# Antibody loops against HypC

The target was hydrogenase expression/formation protein HypC from Pseudomonadota.

Target sequence (residues written without a prefix): MCLAVPSQVVAVGEGTAVVEAFGRRREVSLLLLDAPVVPGDYVLVQAGGFAYEKVEPKRAREALAEIEALLGEGGEAPDGAVGW

Starting antibody Fv (heavy chain H: and light chain L:, each numbered sequentially): VH: QVQLTESGPGLVAPSQSLSITCTVSGFSLTLYNVHWVRQPPGKGLEWLVVIRFNGNKDYNSALKSRLSISKDNSKSQVFLKMNSLQTDDTAMYYCARDSYLDYWGQGTTLTVSS VL: DIELTQSPATLSVTPGDSVSLSCRASQSIDDKLHWYQQKSHESPRLLIKYADMSVSGIPSRFSGSGSGTDFTLSINSVETEDFGMYFCQQGYSYPWTFGGGTKLEIK

All structures and binding outcomes here were computational predictions, and none was measured.

## CDR-H3 and CDR-L2

The first candidate, H:serine 99 to leucine, was predicted to be a much weaker binder than the starting design. In CDR-H3, H:Ser99 had hydrogen-bonded to the backbone of target Val10. Leucine is bulkier and has no hydroxyl to offer, which may have mattered in this setting, although the candidate had no reliable pose to inspect. The starting sequence remained the working design.

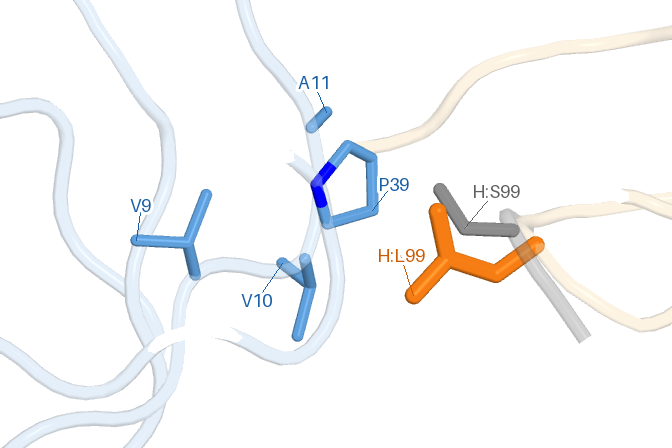
H:serine 99 to leucine near target Val10 and Ala11, with the old side chain gray, the new one orange and target residues blue. Dashes in these pictures mark polar contacts in a single prediction; the text follows the consensus of the predictions, so the two can differ.

With H:arginine 52 to lysine and L:tyrosine 50 to lysine, predicted binding deteriorated sharply. H:Arg52 in CDR-H2 had only grazed Val12, whereas L:Tyr50 in CDR-L2 had rested on Gln8, Pro39 and Gly40 and hydrogen-bonded to the Gly40 backbone. The first substitution kept a positive charge and the second added one. No convincing complex emerged, and their effects could not be separated.

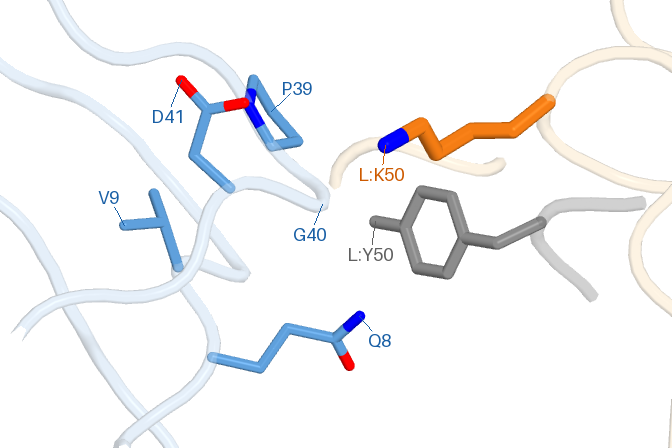
L:tyrosine 50 to lysine near target Gln8, Pro39 and Gly40.

The sequence containing L:tyrosine 50 to asparagine was modelled to bind about as tightly as the working design. The smaller asparagine kept no steady contact with the target, so the tyrosine's packing and hydrogen bond were apparently dispensable. A residue can touch a target extensively yet contribute little. The tyrosine was retained.

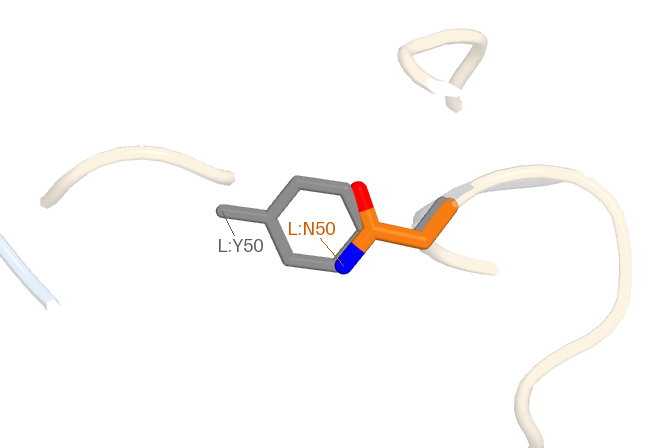
L:tyrosine 50 to asparagine, with the old binder laid onto the new pose and no target residue close enough to draw.

The binder was next altered by H:aspartate 98 to asparagine, and its predicted grip loosened greatly. H:Asp98 in CDR-H3 had formed a salt bridge with Arg25. Asparagine has nearly the same shape but no charge, so this comparison suggested that the charge mattered, even though the candidate could not be placed confidently.

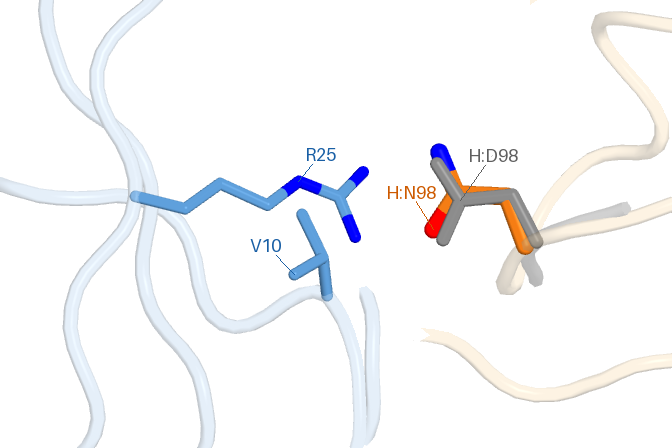
H:aspartate 98 to asparagine near target Val10 and Arg25, laid onto the earlier design's pose.

## The heavy-chain loops

The candidate combining H:leucine 31 to threonine with H:serine 99 to glutamate was a weaker binder in the prediction. H:Leu31 in CDR-H1 had packed against Val18 and hydrogen-bonded through its own backbone to Arg25. Threonine offers less hydrophobic surface, while glutamate put a long, charged side chain where serine had met the Val10 backbone. Either could have contributed, and the pose was too uncertain to say more.

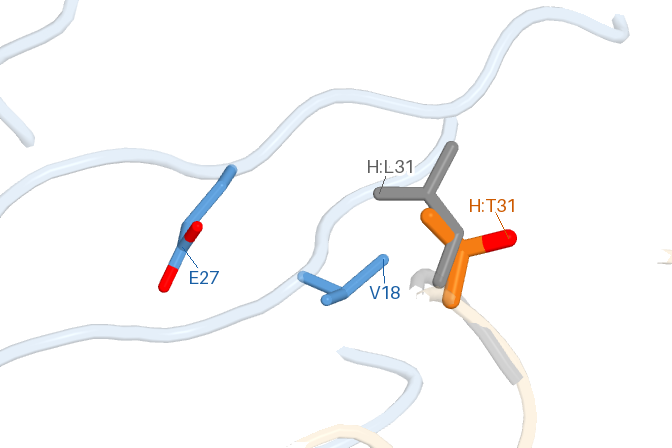
H:leucine 31 to threonine near target Val18 and Glu27.

For H:asparagine 54 to histidine with L:aspartate 52 to tyrosine, computed binding fell steeply. H:Asn54 in CDR-H2 had just brushed Gly13 and Glu14, and L:Asp52 in CDR-L2 had made a salt bridge with Arg61. Both replacements introduced rings, and tyrosine removed the charge that paired with the arginine. No dependable pose was found, and neither substitution was tested alone.

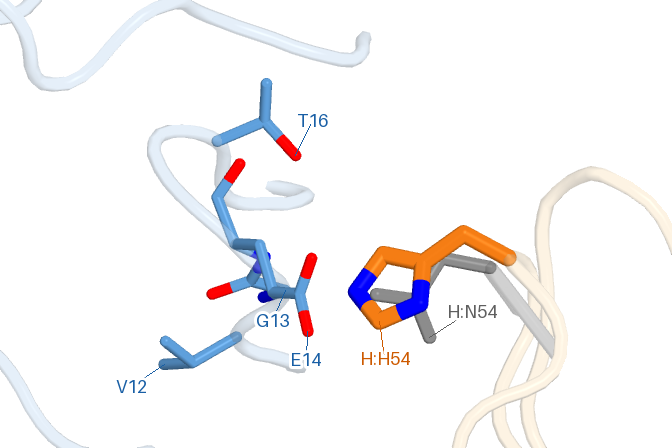
H:asparagine 54 to histidine near target Gly13 and Glu14, laid onto the earlier design's pose.

The sequence containing H:aspartate 98 to leucine and H:tyrosine 100 to valine was expected to bind far more loosely. Both original CDR-H3 residues had engaged Arg25, through a salt bridge and a hydrogen bond respectively. Hydrocarbon side chains can supply neither, a plausible reason for the decline, but the uncertain complex left each one's share unresolved.

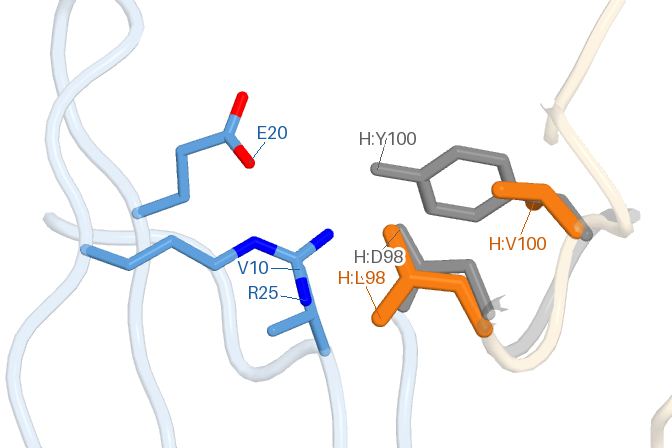
H:aspartate 98 to leucine and H:tyrosine 100 to valine near target Arg25, laid onto the earlier design's pose.

Changing H:asparagine 54 to aspartate tightened the predicted grip. Where asparagine had only skimmed Gly13 and Glu14, aspartate hydrogen-bonded to the Glu14 backbone. A carboxylate is a good acceptor for a backbone NH, which may explain how an acidic residue helped beside another acid. This candidate became the working design.

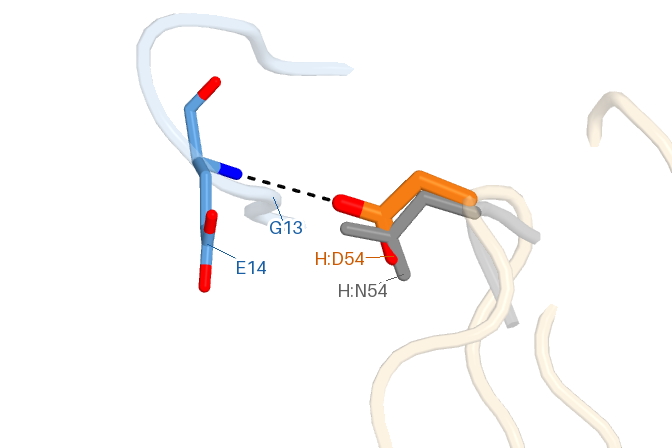
H:asparagine 54 to aspartate near target Gly13 and Glu14.

The H:aspartate 98 to glutamate candidate, set against the new working design, was predicted to be a weaker binder. The salt bridge with Arg25 survived, H:Arg52 gained a hydrogen bond to the Val12 backbone, and H:Phe53 reached Thr16. These contacts did not explain the decline. Perhaps the longer, more flexible glutamate fitted less comfortably, which would mean that length mattered here alongside charge.

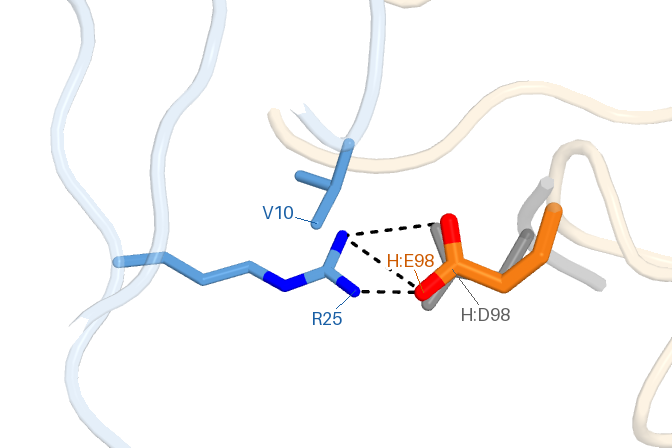
H:aspartate 98 to glutamate near target Val10 and Arg25.

## CDR-L1 and its heavy-chain partners

With H:phenylalanine 53 to methionine and L:lysine 32 to tryptophan, modelled binding deteriorated greatly. H:Phe53 in CDR-H2 had lain across Ala11, Val12, Gly13, Ala17, Val18 and Glu27. L:Lys32 in CDR-L1 had packed on Gly40 and formed a salt bridge with Asp41. The pair traded a flat ring for a flexible chain and a charge for a bulky ring, and without a trustworthy pose the cause stayed open.

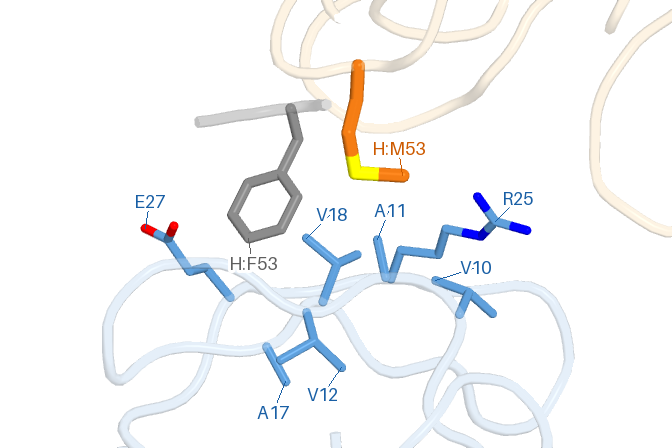
H:phenylalanine 53 to methionine near target Ala11, Val12, Val18 and Glu27.

The sequence containing L:lysine 32 to histidine and L:tyrosine 50 to histidine bound with roughly unchanged tightness in the model. L:His32 leaned on Val38 and gave up the Asp41 salt bridge, L:His50 kept only its packing on Gly40, and H:Leu31 picked up Arg26. This light-chain patch seemed tolerant of rearrangement. Neither substitution was carried forward.

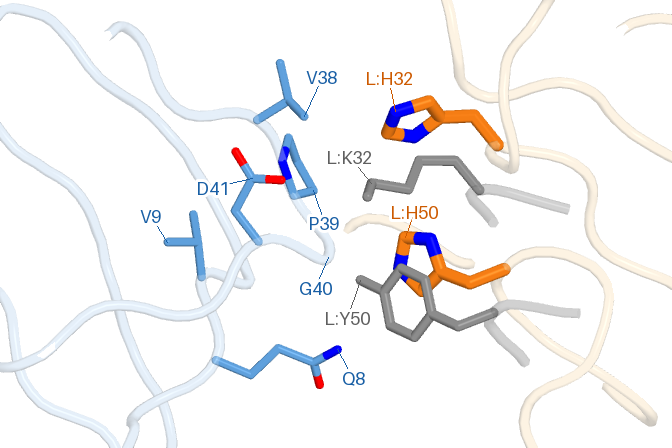
L:tyrosine 50 to histidine and L:lysine 32 to histidine near target Val38, Gly40 and Asp41.

Altering the binder by L:lysine 32 to tyrosine left its predicted grip about as it was. In place of the lysine's contacts, tyrosine packed on Pro39 and hydrogen-bonded to its backbone. L:Tyr50 lost its hold on Gly40, while H:Leu31 again reached Arg26. Gains and losses may have balanced, or these contacts may have counted for little. The lysine stayed.

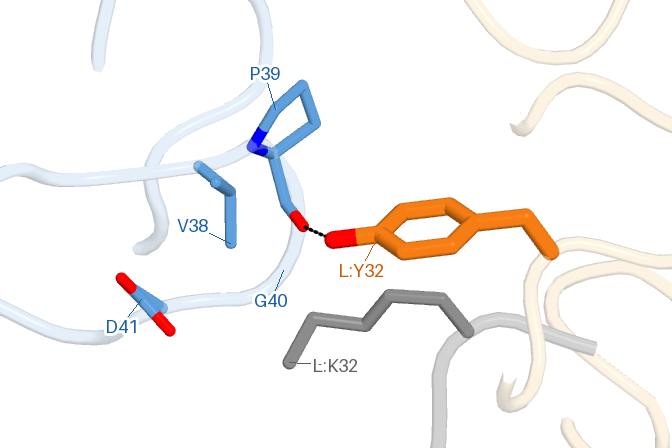
L:lysine 32 to tyrosine near target Pro39, Gly40 and Asp41.

The H:phenylalanine 53 to tyrosine candidate was computed to be a stronger binder. Tyrosine preserved all the ring's packing and added hydrogen bonds to the backbones of Gly13, Thr16 and Ala17, as well as to the Thr16 side chain. The added hydroxyl probably satisfied polar groups at the edge of a largely hydrophobic patch. This became the working design, carrying H:Asp54 with it.

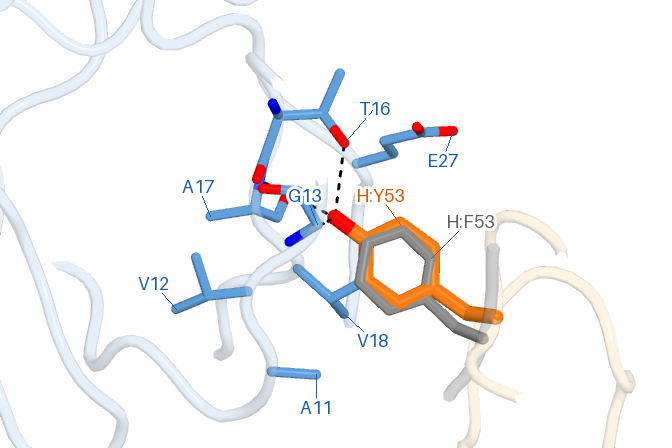
H:phenylalanine 53 to tyrosine near target Gly13, Thr16, Ala17 and Val18.

For H:tyrosine 32 to leucine with L:lysine 32 to asparagine, predicted binding dropped sharply. H:Tyr32 in CDR-H1 had packed against Arg25, while L:Lys32 now only grazed Val38 and Pro39. Aromatic rings suit arginine's flat, charged group in a way leucine cannot match. That loss was a possible cause, but the substitution was never isolated and the pose was unreliable.

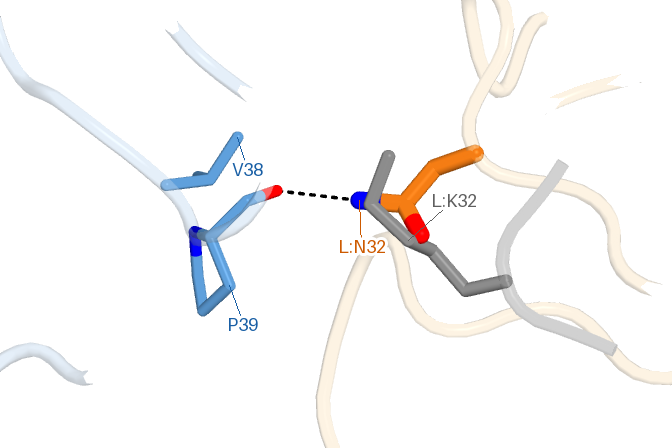
L:lysine 32 to asparagine near target Val38 and Pro39.

## CDR-H3 and the neighbouring loops

The sequence containing H:serine 99 to leucine, now built on the working design with H:Tyr53 and H:Asp54, was predicted to bind more loosely. This time a pose was available, in which leucine packed on Val10 in place of the serine's hydrogen bond to its backbone. In this setting, hydrophobic contact apparently did not repay the lost polar one, and serine was kept.

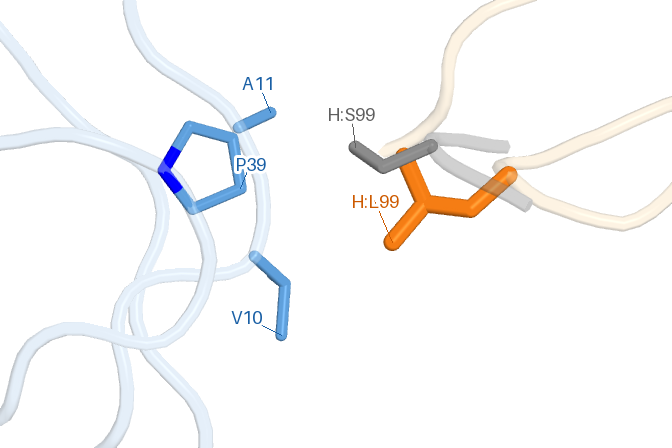
H:serine 99 to leucine near target Val10, Ala11 and Pro39.

The binder was then altered by H:asparagine 56 to valine and H:aspartate 98 to proline, which greatly loosened its modelled grip. H:Asn56 in CDR-H2 had packed on Glu14, and valine removed its polar amide. Proline removed the charge facing Arg25 and would constrain the CDR-H3 backbone. The result agreed with earlier substitutions of H:Asp98, though no firm pose emerged and valine might also have contributed.

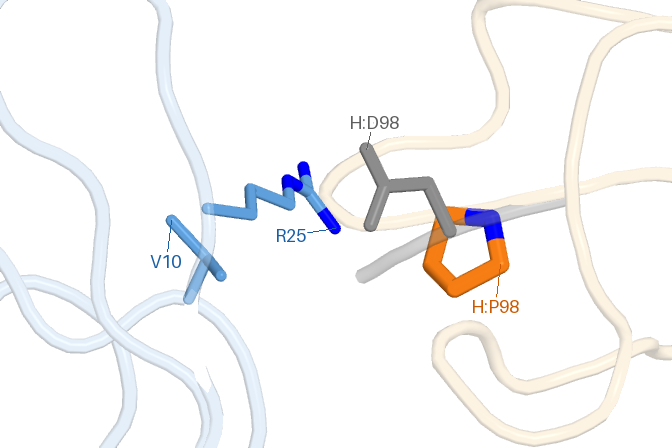
H:aspartate 98 to proline near target Val10 and Arg25, laid onto the earlier design's pose.

The candidate pairing H:asparagine 33 to glutamate with H:serine 99 to leucine was predicted to be a stronger binder. H:Asn33 in CDR-H1 had scarcely met Ala11, and glutamate made no steady target contact. H:Leu99 only brushed Val10. The pose shifted, bringing H:Leu31 against Glu27, while H:Tyr53 lost its hydrogen bond to the Ala17 backbone and H:Asp54 lost its bond to Glu14.

These contacts did not account for the gain. Because leucine alone had weakened predicted binding on the same background, H:Glu33 evidently made the difference in its company, perhaps indirectly. Glutamate was never tried alone. Both substitutions entered the working design.

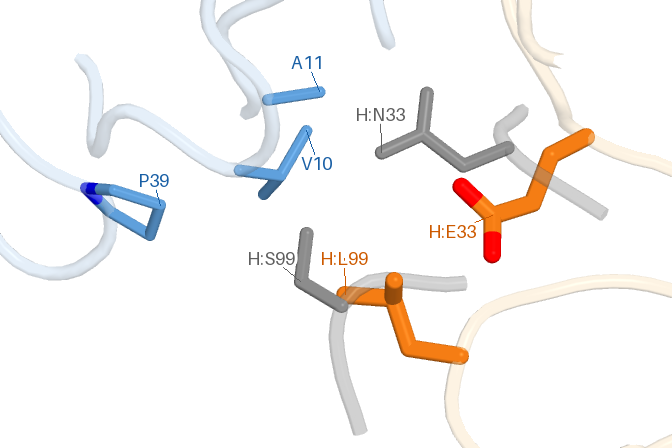
H:serine 99 to leucine and H:asparagine 33 to glutamate, with target Val10, Ala11 and Pro39.

With H:tyrosine 53 to lysine, computed binding deteriorated severely. The tyrosine had covered the patch around Val12 and Val18 and hydrogen-bonded to Gly13 and Thr16. A slender, charged lysine probably could not replace that broad ring, even with Glu27 nearby. No credible pose resulted, and tyrosine stayed.

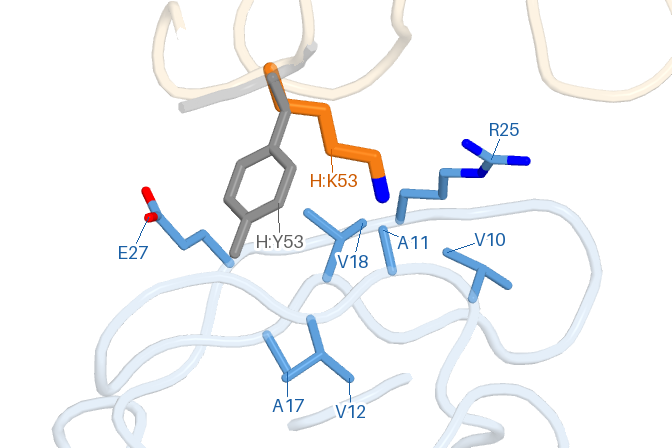
H:tyrosine 53 to lysine near target Val12, Val18 and Glu27, laid onto the earlier design's pose.

## The whole interface

The best design carried H:Glu33, H:Tyr53, H:Asp54 and H:Leu99, with the light chain unchanged. It was predicted to bind far better than the starting design, and its modelled interface was moderately confident.

Final sequence: VH: QVQLTESGPGLVAPSQSLSITCTVSGFSLTLYEVHWVRQPPGKGLEWLVVIRYDGNKDYNSALKSRLSISKDNSKSQVFLKMNSLQTDDTAMYYCARDLYLDYWGQGTTLTVSS VL: DIELTQSPATLSVTPGDSVSLSCRASQSIDDKLHWYQQKSHESPRLLIKYADMSVSGIPSRFSGSGSGTDFTLSINSVETEDFGMYFCQQGYSYPWTFGGGTKLEIK

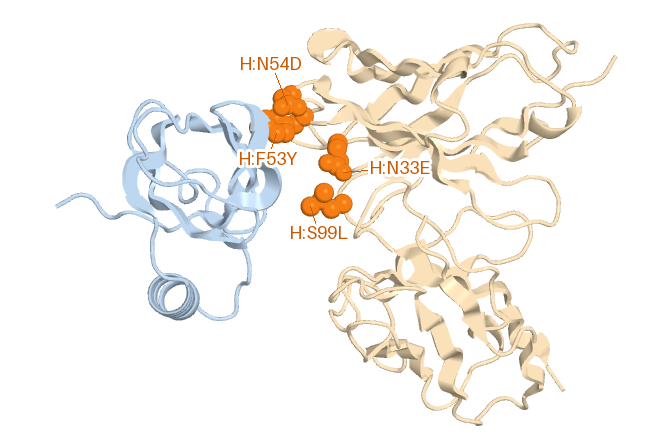
The final complex, with the target pale blue, the binder pale orange and side chains that differ from the start as orange spheres.

The predictions favored a heavy-chain hold on the target strands spanning Val10 to Val18 and Arg25 to Glu27. At H:53 they favored an aromatic ring, preferably tyrosine, packed over Ala11, Val12, Gly13, Ala17, Val18 and Glu27 and hydrogen-bonded to Gly13 and Thr16. At H:98 they favored the short acid aspartate, paired with Arg25. H:Tyr32 also packed on Arg25, and hydrophobic H:Leu31 lay against Val18, Arg25, Arg26 and Glu27 with a backbone hydrogen bond to Arg25, although neither position was tested alone.

Other preferences were conditional. H:Asp54 helped when introduced, but its hydrogen bond did not persist, and leucine at H:99 was favored only alongside H:Glu33. The light-chain contacts at L:32 and L:50 could be exchanged with little predicted effect. The clearest things to avoid were neutralizing or lengthening H:Asp98, replacing the H:53 ring with lysine, and introducing H:Leu99 on its own.